Designing a minibinder for a DPANN plasmid stabilization protein

A strand leucine, offering both its greasy side chain and its backbone to a partner, marks this site on the target, a plasmid stabilization protein from the DPANN group. All structures and binding effects described here are inferred by computation, not observed in experiments.

Target sequence: MFFGKEVRILLKDKAKESYLELKKRKDGEAKSILNSIERIKTILKDNPQYGDPIPKRLIPKEFIKQGIQNLYRVELSNYWRMIYTIEGNKIEIFLFVLNIVDHKEYNKLFGYN

Starting 77-residue minibinder: QKLTIDNAAVLIKKGRVVIALGDDDYGILEPDGKINVFDWDNVESYNDLTIEDLKKLSEENPVLKIFYEVLKREGVV

This is the structural model for those sequences.
Amino acid sequence: MFFGKEVRILLKDKAKESYLELKKRKDGEAKSILNSIERIKTILKDNPQYGDPIPKRLIPKEFIKQGIQNLYRVELSNYWRMIYTIEGNKIEIFLFVLNIVDHKEYNKLFGYN
Amino acid sequence: QKLTIDNAAVLIKKGRVVIALGDDDYGILEPDGKINVFDWDNVESYNDLTIEDLKKLSEENPVLKIFYEVLKREGVV
């Protein structure tokens, strides 16, 4: 709950695919990343602004084309990152997880190559 | 956790209908008419459903039934 609004956390297409792939793995790295996702999910339910805001000028154009107006980054275990955006109405906060990526994919997404 | 129509959170924007069911289940009706549903707890995913698919599956799946009923309440179906 954040300022009287319930926070709903949803996985968008690419983040859902990454999550499902992690769930299929049985190695310790995947389990560590999945545990960190659960931990971050709990934190974001109380504070959806917990992640680091990405300045609007640094938001990749592919997100702007999707109509995304804000972007946050939060660290997971093993140098993975969760990328999310927040939308709301009068009653609810909807937090859309857009990407769950390792540091190579993160750098590629933001053009740091 | 108990899933009811009254506990459903709805966001409608630019032809997209997003429905959150409890803490862990959600569905999205896209502008092209495709429906995607995901259940965090059971790691279940229903992809690219039509309204007709959803109606049929809702007969035996309580998550999909609530999602379908919410769409009816919102006048989408």

Mutations are always in the binder. Each design is made from, and compared with, the best so far, called the working design.

Problem: Binder Leu11 rests against target Phe94 and Phe96. Binder Tyr26 covers target Leu10 and Leu11, hydrogen-bonding to the latter's backbone. The binder's loop residue Trp40 contacts target Ile9, Leu11, Tyr19 and Lys41, hydrogen-bonding to the Ile9 backbone. What do Leu11Phe, Tyr26Phe and Trp40Phe do together?

Solution: The design ranks far worse and has no reliable placement on the target. Phenylalanine can make neither hydrogen bond, which may contribute.

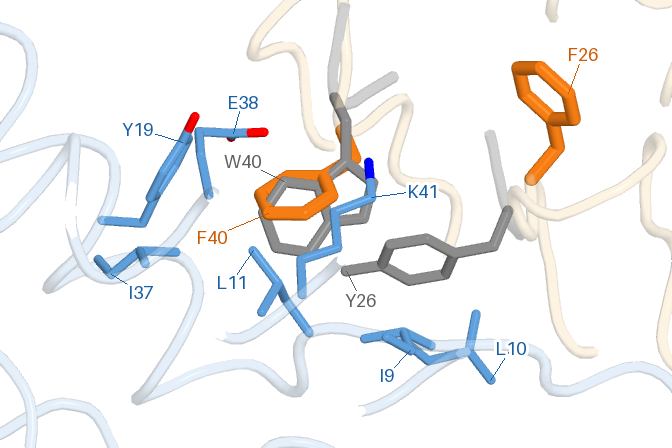
Trp40Phe and Tyr26Phe near target Ile9, Leu11 and Tyr19, with old side chains gray, new ones orange and target residues blue. Throughout, dashed lines are the polar contacts of just the one model drawn; only those that persist from model to model count as bonds in the text.

Problem: Val10, in the binder's first strand, hydrogen-bonds through its backbone to target Asn89. How does Val10Glu fare?

Solution: It ranks worse, with an uncertain pose. A backbone bond does not require valine, so that contact leaves the result unexplained.

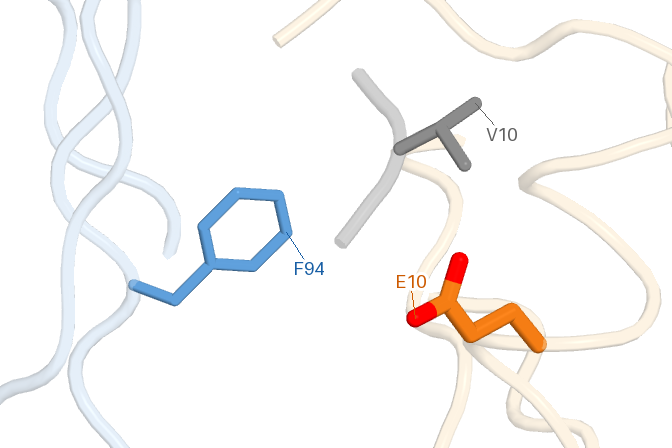
Val10Glu beside target Phe94.

Problem: Tyr26Leu and Trp40Met replace the two aromatics bonded to the target backbone, while Val43Tyr alters a fifth-strand contact with target Lys23. What follows?

Solution: The modelled interface deteriorates sharply, and the new contacts cannot be trusted. Losing both rings and their hydrogen bonds is a plausible cause.

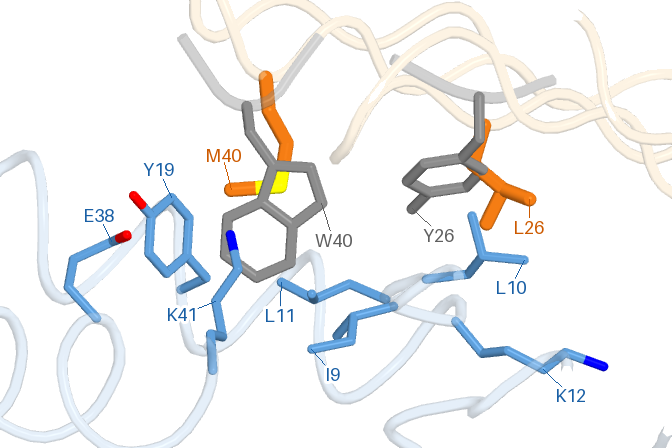
Trp40Met and Tyr26Leu near target Ile9, Leu11 and Tyr19.

Problem: Binder Asp24 forms a salt bridge with target Lys41, binder Tyr26 meets target Leu10 and Leu11, and binder Ser45 hydrogen-bonds to target Lys16. What about Asp24Glu, Tyr26Leu and Ser45Glu?

Solution: This combination ranks worse, without a dependable pose. Glutamates could suit the lysines, but leucine cannot supply tyrosine's hydrogen bond; their separate effects are unknown.

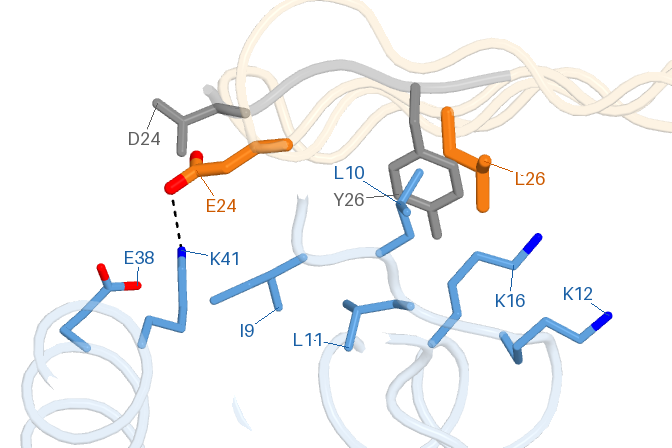
Tyr26Leu and Asp24Glu near target Leu10, Leu11 and Lys41.

Problem: Ala9, in the binder's first strand, nestles against target Arg8, Glu92 and Phe94. What does Ala9Met do?

Solution: The modelled interface deteriorates and the binder's position becomes unclear. The space may be too shallow for methionine.

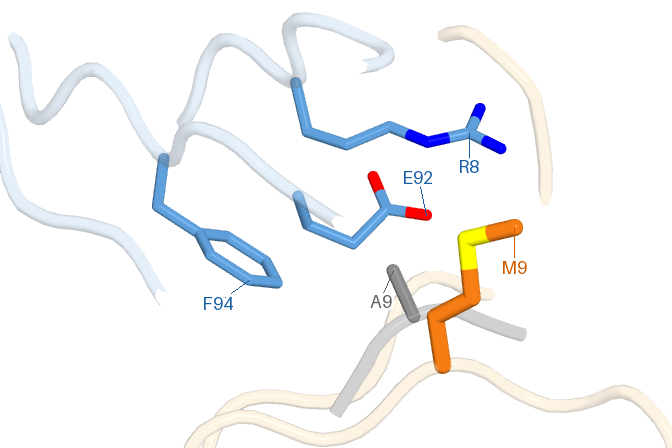
Ala9Met among target Arg8, Glu92 and Phe94.

Problem: Ala9Met now comes with Val18Met and Glu30Trp. Binder Val18 leans on target Phe94 and Phe96, while binder Glu30 only grazes target Lys12. How does this compare?

Solution: It ranks worse, with no convincing arrangement. Ala9Met is unfavorable alone, so the other mutations cannot be judged.

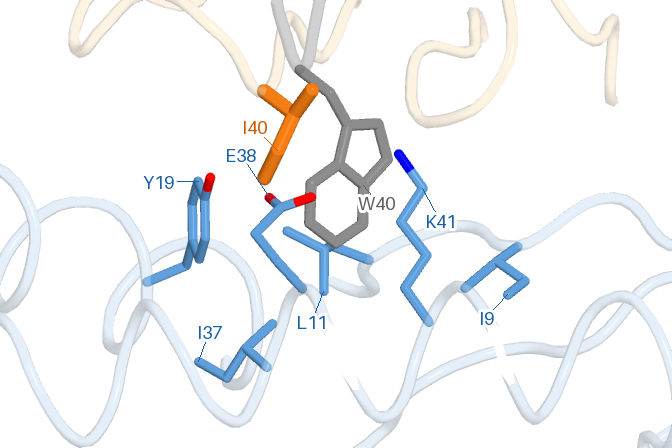
Ala9Met and Val18Met near target Arg8, Phe94 and Phe96.

Problem: Binder Trp40 reaches from its loop to target Ile9, Leu11, Tyr19 and Lys41. What happens with Trp40Ile?

Solution: The design ranks far worse and cannot be placed with confidence. Isoleucine is hydrophobic too, so greasiness alone seems insufficient.

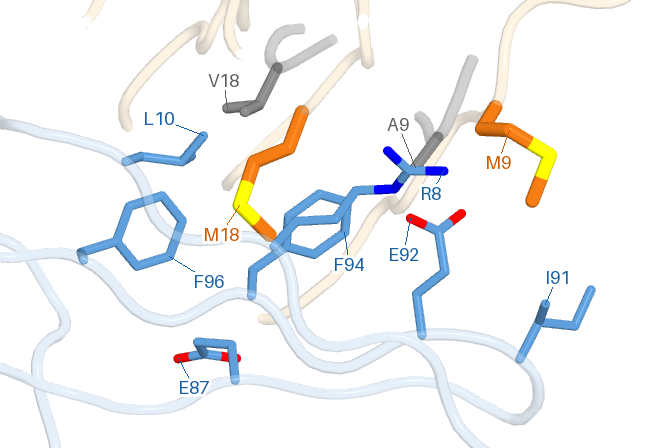
Trp40Ile near target Ile9, Tyr19 and Lys41.

Problem: Trp40Phe puts a different aromatic ring at that same position. What is the result?

Solution: The modelled interface deteriorates greatly, leaving the pose unresolved. The site probably favors tryptophan's broader ring, its NH donor for the target Ile9 backbone, or both.

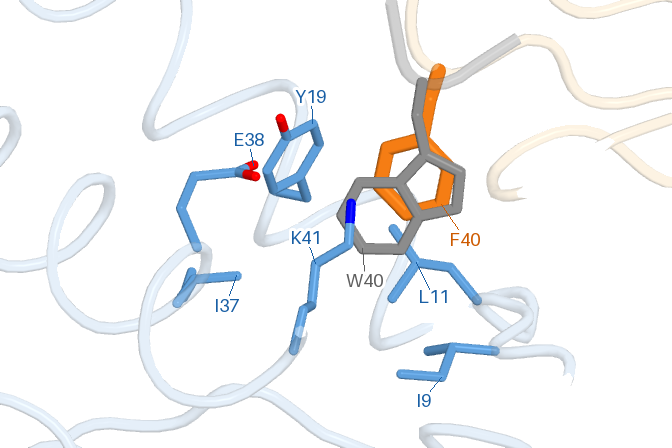
Trp40Phe near target Ile9, Leu11 and Tyr19.

Problem: Binder Ala9 touches target Phe94, and binder Tyr26 bonds to target Leu11. The binder's loop residue Asp23 pairs with target Lys45 but lies near the like-charged target Glu6. How do Ala9Val, Asp23Glu and Tyr26Trp fare?

Solution: Together they rank worse, and the contacts are uncertain. Every side chain grows, so crowding is possible.

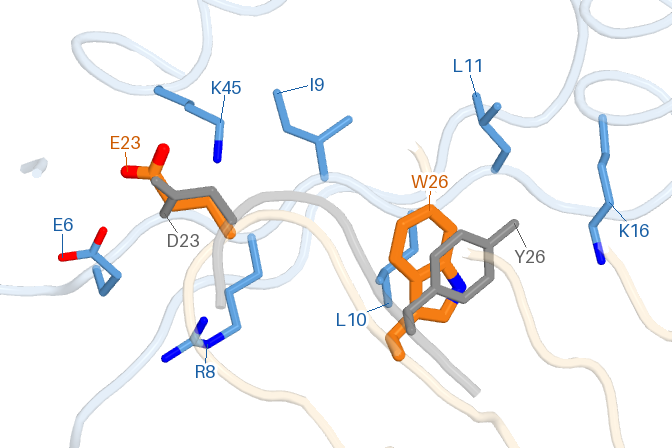
Tyr26Trp and Asp23Glu near target Glu6, Leu11 and Lys45.

Problem: Phe38, in the binder's fourth strand, lies against target Leu11, Lys16, Tyr19 and Leu20. What does Phe38Glu do?

Solution: The design ranks worse and lacks a trustworthy pose. Burying a charge in this mostly nonpolar patch likely costs more than the lysine could repay.

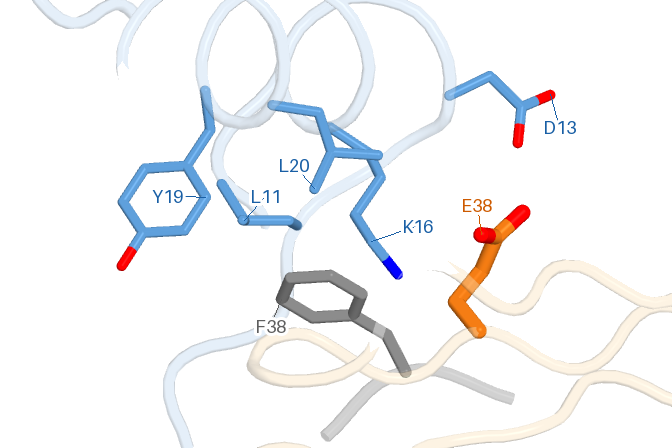
Phe38Glu among target Leu11, Lys16, Tyr19 and Leu20.

Problem: Tyr26, in the binder's third strand, contacts target Leu10 and Leu11. What follows from Tyr26Val alone?

Solution: The modelled interface deteriorates severely, with no settled placement. Valine presumably offers too little reach, and its side chain cannot hydrogen-bond to the target backbone.

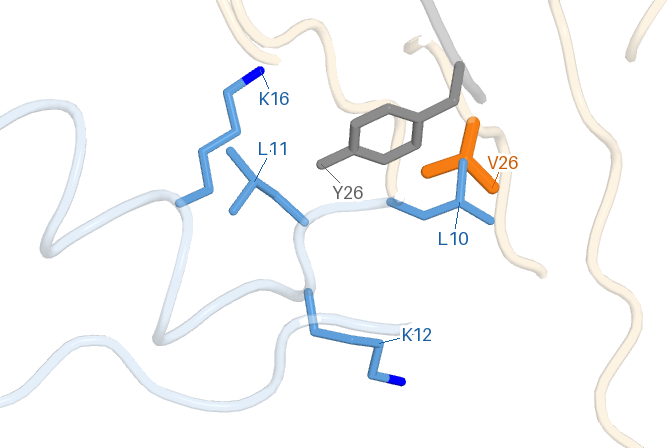
Tyr26Val beside target Leu10 and Leu11.

Problem: Binder Ala9 and Leu11 both touch target Phe94, and the binder's loop residue Asn47 hydrogen-bonds to target Lys16. What about Ala9Val, Leu11Phe and Asn47Asp?

Solution: This design ranks worse, its pose in doubt. Extra bulk near target Phe94 may be responsible, though no mutation is isolated.

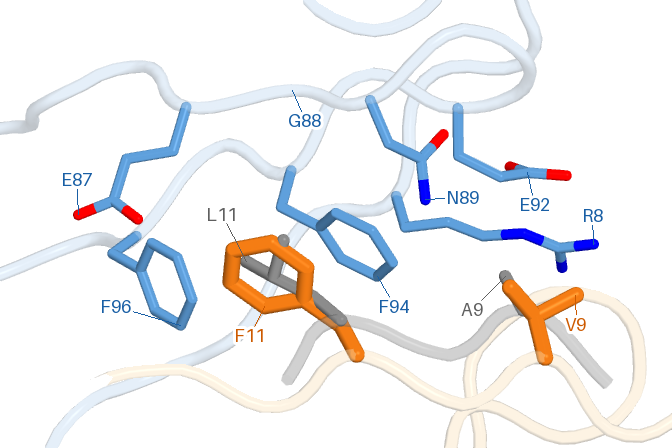
Leu11Phe and Ala9Val near target Glu92, Phe94 and Phe96.

Problem: Leu11His changes the contact with target Phe94 and Phe96, Val43Ala that with target Lys23, and Ser45Phe that with target Lys16. How does the combination rank?

Solution: It ranks worse, with no reliable contacts to inspect. Reduced nonpolar packing and loss of serine's hydrogen bond could each matter.

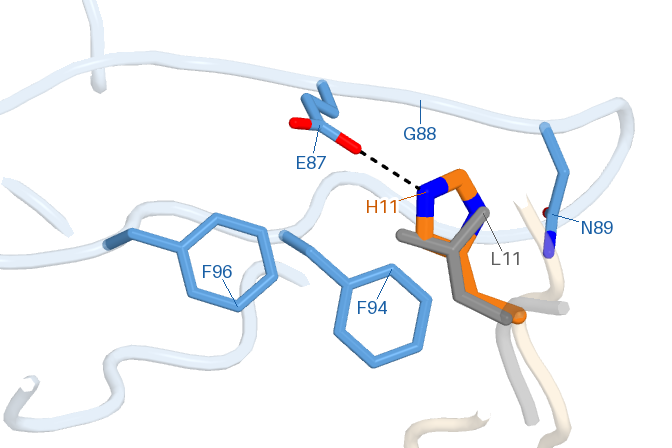
Leu11His near target Glu87, Phe94 and Phe96.

Problem: The working design is still the starting one, its Tyr26 bonded to the backbone of target Leu11. What does Tyr26His do?

Solution: The modelled interface improves greatly, and this becomes the working design. Binder His26 keeps that bond and the packing against target Leu10 and Leu11. Binder Asp24 gives up its salt bridge to target Lys41, settles against target Arg8 and Ile9, and hydrogen-bonds to the latter's backbone. A compact polar ring may let the binder's third strand fit more closely while preserving the hydrogen bond.

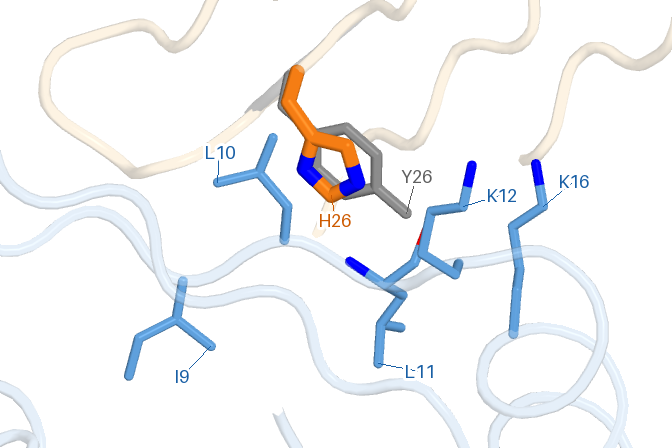
Tyr26His near target Ile9, Leu10 and Leu11.

Problem: Val18, in the binder's second strand, touches target Phe94 and Phe96. Binder Asn47 bonds to target Lys16, and the binder's helical Asp53 has no consistent target contact. What do Val18Ser, Asn47Asp and Asp53Glu do?

Solution: The design ranks better, and all three mutations join His26 in the working design. Binder Ser18 still touches both phenylalanines, Asp47 forms a salt bridge with target Lys16, and binder Glu53 makes no lasting contact. Binder Ile28 gains contact with target Phe96, while binder Asp24 loses its packing against target Ile9. The charge pair may help, but Asn47Asp also appears in an earlier, lower-ranking combination, so the credit belongs to the set.

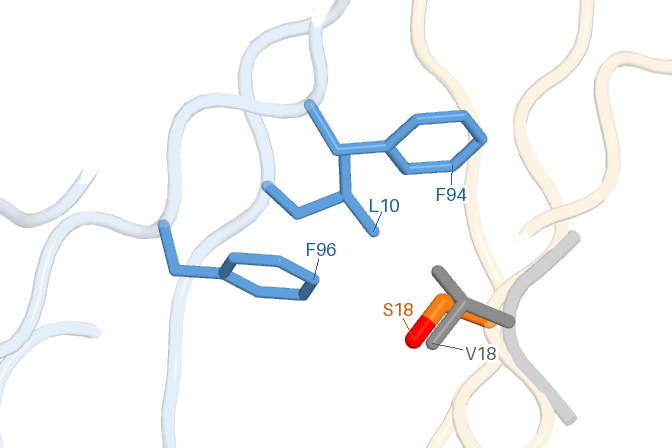
Val18Ser near target Leu10, Phe94 and Phe96.

Problem: Binder Lys13 now only brushes target Glu87. Binder Asp24 contacts target Arg8 and Lys45 and, like binder Trp40, bonds to the target Ile9 backbone. How do Lys13Tyr, Asp24Glu and Trp40Leu fare?

Solution: They rank far worse, with no credible placement. Losing tryptophan is the likeliest cause, given its single replacements.

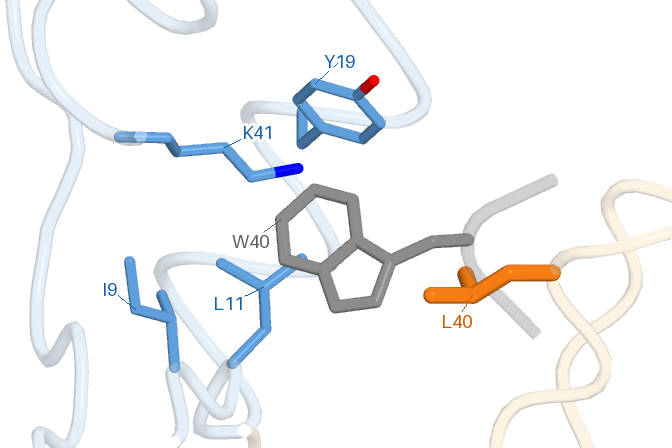
Trp40Leu among target Ile9, Leu11, Tyr19 and Lys41.

Problem: Binder Ala9 touches target Glu92 and Phe94, binder Leu11 touches target Phe94 and Phe96, and the binder's loop residue Asp48 has no regular target partner. What about Ala9Ser, Leu11Phe and Asp48Ser?

Solution: The modelled interface deteriorates, so the working design stands. Binder Ser9 hydrogen-bonds to target Arg8 and Glu92. Binder Phe11 touches target Glu87, Gly88 and Phe94 but misses Phe96, and binder Asp24 loses its contacts with target Arg8, Ile9 and Lys45. The new contacts may come at the price of a poorer fit elsewhere.

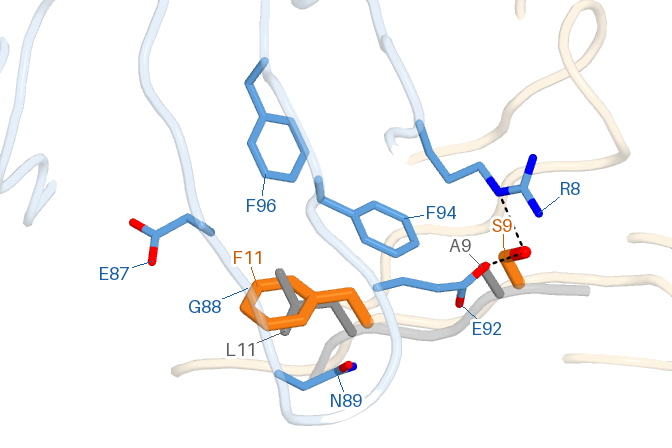
Leu11Phe and Ala9Ser near target Arg8, Glu87, Glu92 and Phe94.

The best design overall carries Val18Ser, Tyr26His, Asn47Asp and Asp53Glu. It ranks far better than the start, and its interface is predicted with confidence.

Final sequence: QKLTIDNAAVLIKKGRVSIALGDDDHGILEPDGKINVFDWDNVESYDDLTIEELKKLSEENPVLKIFYEVLKREGVV

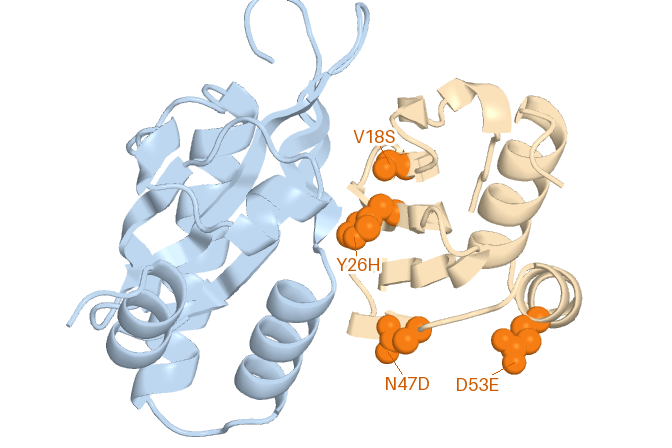
The final complex, with the target pale blue, the binder pale orange and side chains that differ from the start as orange spheres.

The predictions favor a binder that both packs against the target strand from Ile9 to Leu11 and hydrogen-bonds to its backbone. On the binder, that means tryptophan at 40 and compact histidine at 26, supported by Asp24. Binder Phe38 supplies a nonpolar ring for the patch around target Tyr19, while small residues at binder positions 9 and 18, with leucine at 11, suit the surface around target Phe94. Binder Asp47 offers target Lys16 a complementary charge, though its individual benefit is untested.

They most strongly disfavor replacing binder Trp40 or putting valine at 26. They also weigh against methionine at 9, glutamate at 10 or 38, and combinations that gain local contacts while giving up a hydrogen bond to the target backbone.